The target is a flavodoxin domain-containing protein from a Spirochaetales bacterium.

Target sequence: MKTLVVYASKKGFTQSIALQIAEGIKDGSKAVNIKREVASCNLGDYDACIIGGYVHAGKMAGALRSWCIKHTQTLLEKKLGFFICGLDEENYEKTIGDAFPAELVKHASEIVHAGARLVLKDYNPIVQAILKKITKSDQDLFLDRPEAVKKLIEAFSS

Starting minibinder sequence: MNLFDLFVELIESSENETQKFVYIDIAQELYDYAIENNLDIEVSLEEDPKFEIKSKEARQKAIEYLQKKFAEDSELLQPVVDYLQ

Co-folded model of the target and the binder:
Amino acid sequence: MKTLVVYASKKGFTQSIALQIAEGIKDGSKAVNIKREVASCNLGDYDACIIGGYVHAGKMAGALRSWCIKHTQTLLEKKLGFFICGLDEENYEKTIGDAFPAELVKHASEIVHAGARLVLKDYNPIVQAILKKITKSDQDLFLDRPEAVKKLIEAFSS
Amino acid sequence: MNLFDLFVELIESSENETQKFVYIDIAQELYDYAIENNLDIEVSLEEDPKFEIKSKEARQKAIEYLQKKFAEDSELLQPVVDYLQ
Repeated sequence: MKTLVVYASKKGFTQSIALQIAEGIKDGSKAVNIKREVASCNLGDYDACIIGGYVHAGKMAGALRSWCIKHTQTLLEKKLGFFICGLDEENYEKTIGDAFPAELVKHASEIVHAGARLVLKDYNPIVQAILKKITKSDQDLFLDRPEAVKKLIEAFSS
Repeated sequence: MNLFDLFVELIESSENETQKFVYIDIAQELYDYAIENNLDIEVSLEEDPKFEIKSKEARQKAIEYLQKKFAEDSELLQPVVDYLQ
């Protein structure tokens, strides 16, 4: 089905997942960044919507939540999915439930954890040291969830 | 305790990943602001990492920046503000 994938991304991983999902669904599906591209799209032209982001953070998460609130009625009329990127593989559903309006989360047919990237060089030296202390590692973290991403693509392809 | 230890504690005690990354963002912005504005700081990244904002003037400038930058997260920011005061 023609699906709009609306995403918020600071570091590029969430964007790469959103692009992969839109490409996999096909049917004229498109991935758009919440900050720049969503304003040029008409949600009414799409059969379905997938909302995706990192589980936090600041203005990007707030923008995504505000967009969902603004479009709640339209989103309730469409097939809806969520994906979240983050390190917490076990509690991502609660995190989605806390981040977005409850009626949209209940309406969603798929909610997946799409993996994570923690790339130390993207942070300043103090945050790098903090992250190394907390993770007990001096290496980048690459958490891949290809089966979860595939599940989301398949649910919206039929 | 210093700012490094404070951020480690705040992140580890956060109730969810959203809160953890708010604190990661606060730490990122605070250090970057301090460096860009030549604030009176102490930083050590060797065996025992340390980060402090030393003068009262520097701490006040940092507070004002953080309160503006994180206005939507003011409750989460408060422990950092309290420490800097």

All structures and binding changes here are computed from modelled interfaces, and none is measured.

The first mutant is E17Y+D32N, both in binder helix 2. E17 lies against target V55, G86, L87 and D88 and hydrogen-bonds to the backbone of the last two, with its charge close to that of D88. D32 hydrogen-bonds to target N124. Relative to the starting design, the pair is predicted to strengthen the association, and it becomes the reference. Y17 keeps only the packing on L87 and D88, while N32 preserves the bond to N124. Binder T18 gives up a backbone bond to target V55 but now touches A57, and binder F21 reaches A57 and L87. Relief of the repulsion with D88 is a plausible reason, although the two changes are not separated.

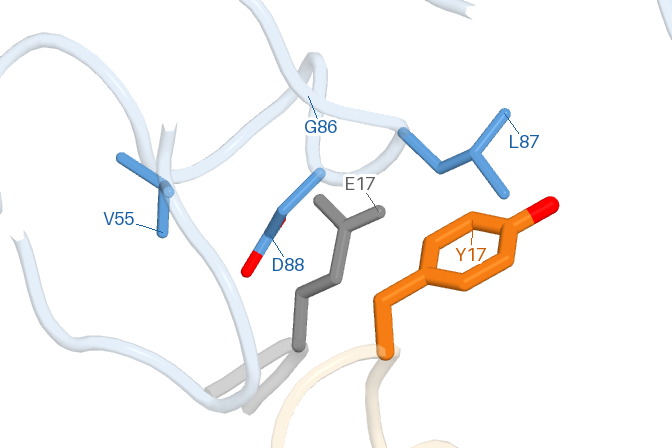
E17Y beside target V55, G86, L87 and D88, with the old side chain gray, the new one orange and target residues blue. In every panel, a dashed line is a polar contact in that particular model; the text follows the consensus of the predictions, so the two can differ.

I24V+A27F+Y31W changes three positions along helix 2. I24 rests on target Y123 and L131, A27 only grazes N124, V127 and I130, and Y31 meets N124 and I126. Against the reference, this is predicted to make a poorer binder. F27 does reach I126, V127 and I130, but V24 loses Y123 and W31 loses N124. Binder V8 also leaves target I130, and binder Q28 leaves Y123. The added bulk may push neighbouring residues off the target, at a cost that a new salt bridge from binder E12 to target K136 does not repay.

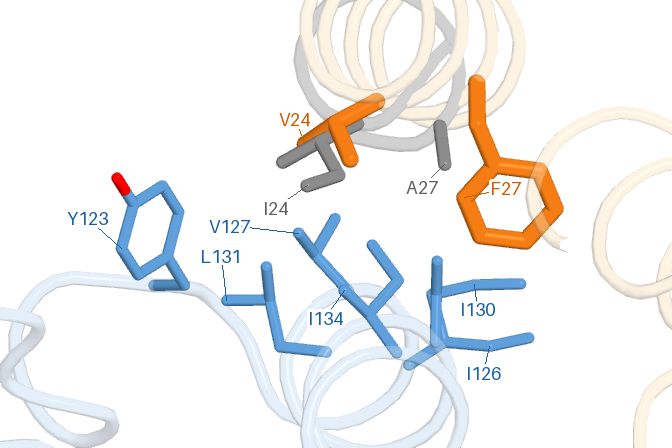
I24V and A27F with target Y123, I126, V127, I130, L131 and I134.

Next is E12D+F21W+N32R. E12, in helix 1, touches target I134. F21 sits against target H56, A57, L87 and L118, and N32 bonds to N124. This variant is predicted to bind worse than the reference. W21 keeps all the old partners and adds Y123, but the shorter D12 hardly reaches I134 and R32 loses the hydrogen bond. Arginine may be too long for a spot that suits a short polar group, though any of the three changes could be responsible.

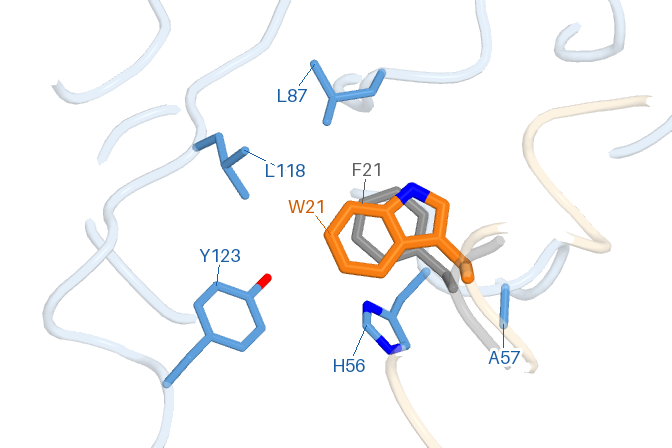
F21W among target H56, A57, L87, L118 and Y123.

F4W+V8A+F51I changes helix 1 and strand 2. F4 covers target A129, I130 and K133, V8 meets I130 and K133, and F51 touches I126. In the model, this form grips the target far less tightly than the reference. W4 loses A129 and A8 loses I130, while I51 stays on I126. Further off, binder Q28 loses its packing and one hydrogen bond with target N124. Poorer coverage of the hydrophobic I130, together with a shift in how the binder sits, may explain the drop.

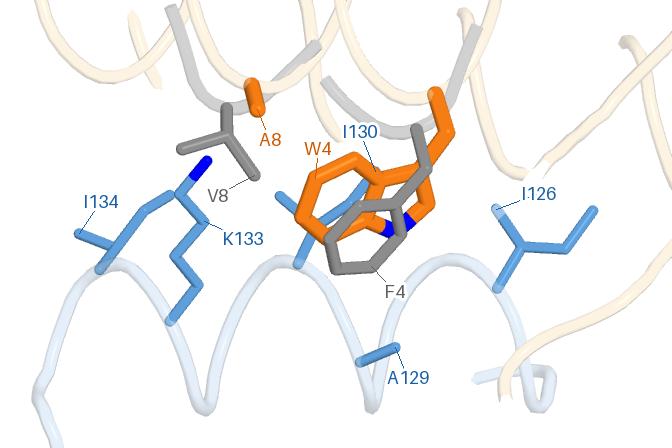
F4W and V8A facing target I126, A129, I130, K133 and I134.

Q60K changes a helix 3 residue that has no lasting contact with the target. In silico, it should leave affinity about where it is, and the reference stays. K60 finds no partner either, so the added charge is probably too remote to matter.

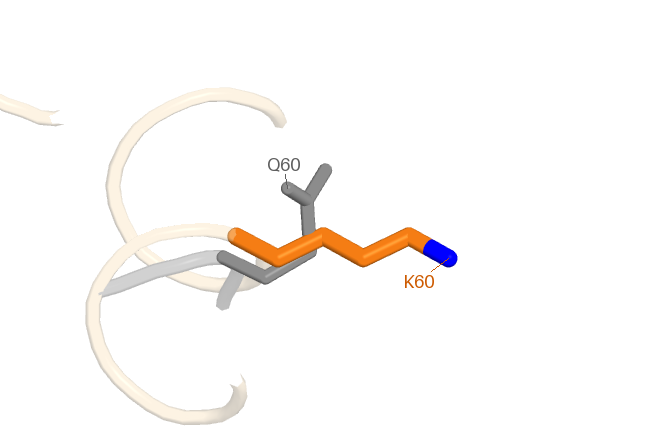
Q60K, with no target residue near enough to draw.

In E12Q+Q28T, the old E12 touches target I134, while Q28 lies against target Y123 and N124 and makes several hydrogen bonds with N124. With these changes, affinity is expected to stay put, and neither is kept. Q12 still touches I134, but T28 retains only the bond made through its own backbone. The contacts do not explain why losing so much costs so little. The Q28 side chain may matter less than its bonds suggest.

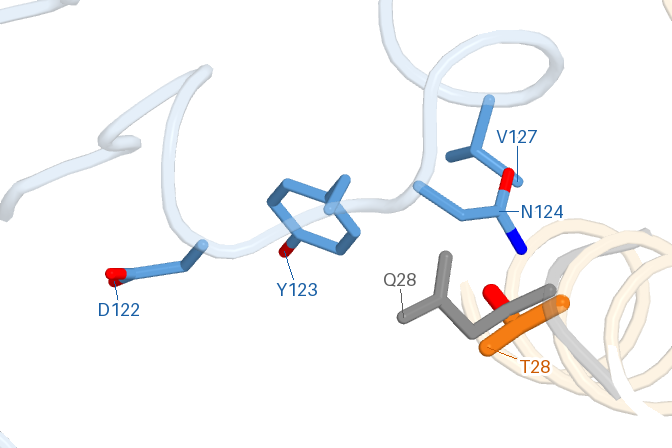
Q28T beside target D122, Y123, N124 and V127.

E29S+N32D+Q67R combines the N32 position, bonded to target N124, with two residues in helices 2 and 3 that make no steady contact. Relative to the reference, the modelled association is essentially unaltered, and the mutant is set aside. S29 and R67 stay clear of the target, and D32 bonds to N124 again. Amide and acid seem interchangeable here, which points indirectly to E17Y as the source of the first gain.

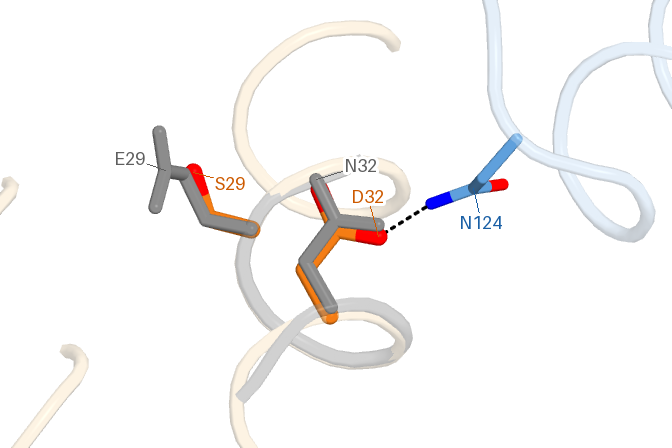
N32D and E29S, with target N124.

D25E+Q28H+Y31F falls entirely in helix 2. D25 touches and hydrogen-bonds to target H56, Q28 engages Y123 and N124, and Y31 lies on N124 and I126. Against the reference, the prediction is a poorer binder. H28 reproduces the glutamine's contacts, but the longer E25 switches from H56 to Y123, and F31 trades N124 for V127 and I130. Binder F7 loses target I130, and binder T18 loses A57. The binder may be loosening its hold on the H56 loop while also unsettling helix 1.

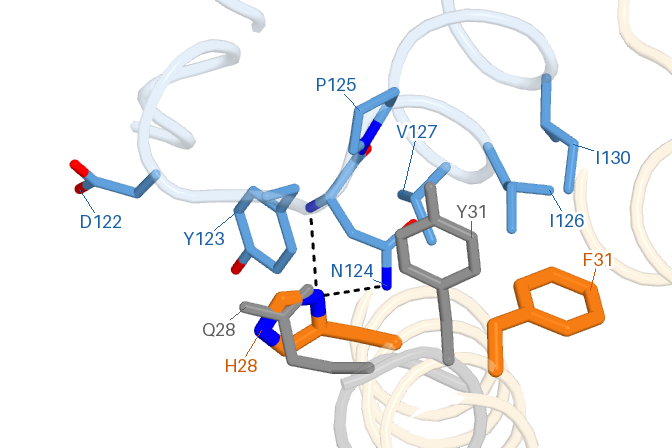
Q28H and Y31F against the target stretch from D122 to V127, plus I130.

F4S+N16R+F51Y replaces F4, on target A129, I130 and K133, the loop residue N16, which has no steady partner, and F51, on target I126. This variant is expected to bind far worse than the reference. R16 gains a salt bridge to target E90 and a hydrogen bond to N91, binder D5 pairs with target K133, and Y51 stays on I126. However, S4 touches only I130, and binder F7 and V8 both lose that residue. New polar contacts apparently cannot make up for disturbed hydrophobic packing along helix 1.

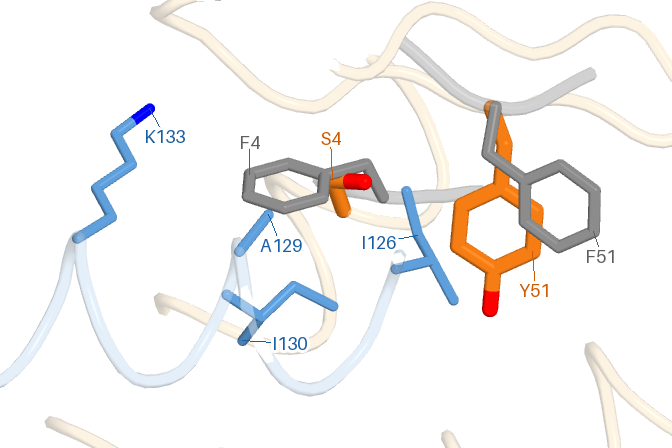
F4S and F51Y near target I126, A129, I130 and K133.

F4E+V8W changes two helix 1 residues that share target I130 and K133, with F4 also on A129. The computed grip of this form is much looser than that of the reference. E4 touches I130 and forms a salt bridge with K133, but loses A129. W8 meets only K133, and binder E12 leaves target I134. Both alanine and tryptophan at position 8 have now missed I130, suggesting that valine is about the right size, though each comes with a change at F4.

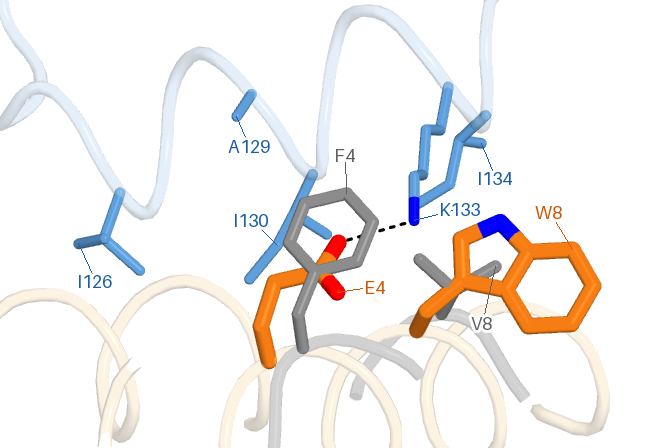
F4E and V8W with target I126, A129, I130, K133 and I134.

F4K+L45S again replaces F4, on target A129, I130 and K133, along with the loop residue L45, on target P125 and I126. In silico, affinity should be about the same as for the reference, which is retained. K4 lies on I126 and I130, despite bringing its charge near K133. S45 loses contact, but binder P49 now meets target I126 and A129. The lysine's hydrocarbon stem and this proline may stand in for the lost packing. F4 is therefore not indispensable, and unlike in the other F4 mutants, V8 stays on I130.

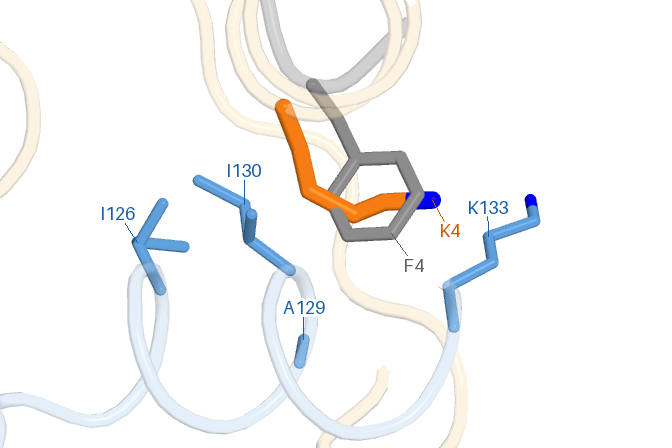
F4K near target I126, A129, I130 and K133.

In A27K+V43W, the old A27 only brushes target N124, V127 and I130, and V43, in strand 1, touches target I126. With this pair, affinity is predicted to fall steeply from the reference. K27 scarcely meets I126 and V127, and W43 has no steady contact. Binder F4 shifts from target A129 and K133 to I126, and binder F7 loses I130. A charge facing hydrophobic residues and an oversized ring could each disrupt the fit.

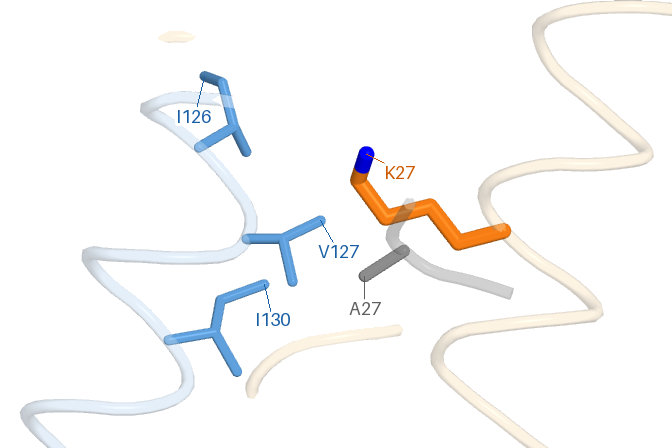
A27K facing target I126, V127 and I130.

F21S+D25T+A27V changes F21, on target H56, A57, L87 and L118, D25, bonded to H56, and A27, which lies just short of V127 and I130. Relative to the reference, the modelled association weakens. S21 hydrogen-bonds to the backbone of A57 and T25 touches A57, but neither holds H56. V27 reaches I130 while binder F7 loses it. As with D25E, losing the bond to H56 may contribute, and so may crowding at position 27.

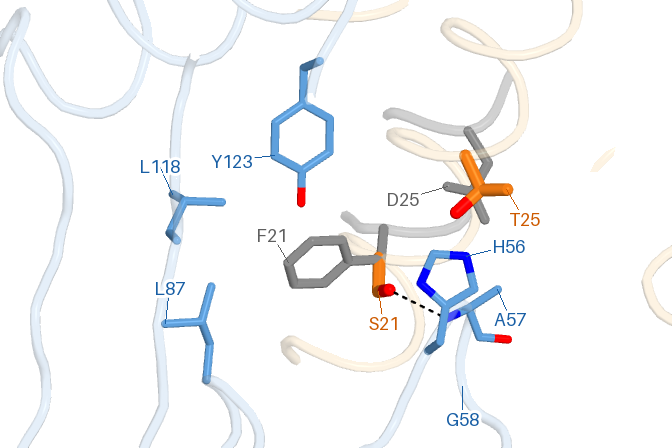
F21S and D25T with target H56, A57, G58, L87, L118 and Y123.

F21E alone replaces the ring that sits against target H56, A57, L87 and L118. Against the reference, it is predicted to give a better binder, and it joins E17Y+D32N in the new reference. E21 gives up L87 and L118, keeps H56 and A57, and adds a hydrogen bond to the A57 backbone. With no other change present, the gain belongs to this residue. S21 also bonds to that backbone, so the likely advantage is a side chain long enough to do so while still lying on H56, with D25 left in place.

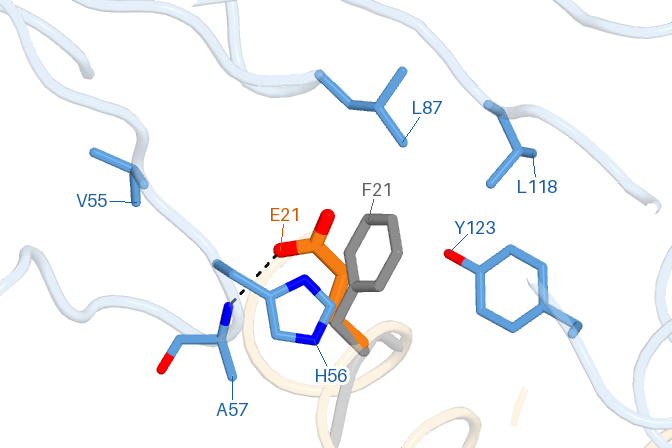
F21E with target V55, H56, A57, L87, L118 and Y123.

S13E+Y17Q+D73H changes Y17, on target L87 and D88, and two residues without steady contacts, S13 in helix 1 and D73 in a loop. This variant is predicted to bind better than the reference and replaces it. Q17 keeps the same two partners, E13 and H73 make no steady contact, and binder E12 loses target I134. The contacts do not account for the gain, and no single change can be credited. They do suggest that position 17 needs no aromatic ring.

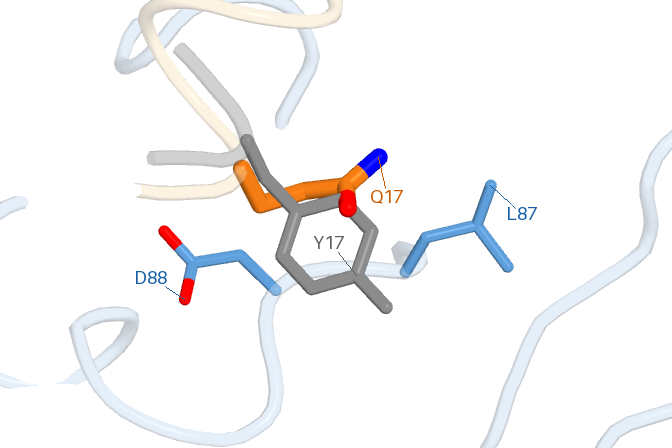
Y17Q beside target L87 and D88.

The best design carries S13E+E17Q+F21E+D32N+D73H. It is predicted to bind far better than the start, with a confidently modelled interface that also includes a salt bridge from binder E72 to target K59.

Final sequence: MNLFDLFVELIEESENQTQKEVYIDIAQELYNYAIENNLDIEVSLEEDPKFEIKSKEARQKAIEYLQKKFAEHSELLQPVVDYLQ

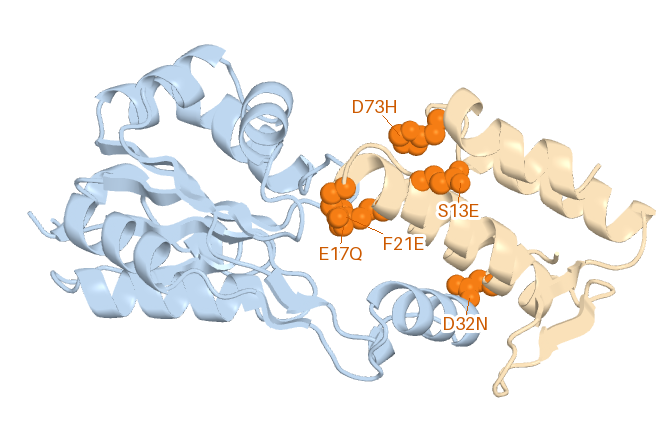
The whole final complex, with the target pale blue, the binder pale orange and side chains that differ from the start as orange spheres.

The predictions favor hydrophobic coverage of the target helix running from P125 to I134. Binder F4, F7 and V8 converge on target I130, I11 meets I134, I24 meets L131, and Y31, L45 and F51 surround I126. Every mutant that takes F7 or V8 off I130 fares worse, whereas F4 and L45 can be replaced together when other packing fills in. A small residue looks safest at position 27, since all three larger ones appear in poorer mutants, though never alone.

At the target's loops, the predictions favor polar side chains of suitable length: glutamate at binder position 21 for H56 and the A57 backbone, aspartate at 25 for H56, an uncharged residue at 17 beside D88, and asparagine or aspartate at 32 for N124. Position 28, also on N124, seems more tolerant. They argue against an acid next to D88, extra bulk at binder positions 8, 27 and 43, and salt bridges gained at the expense of packing on I130.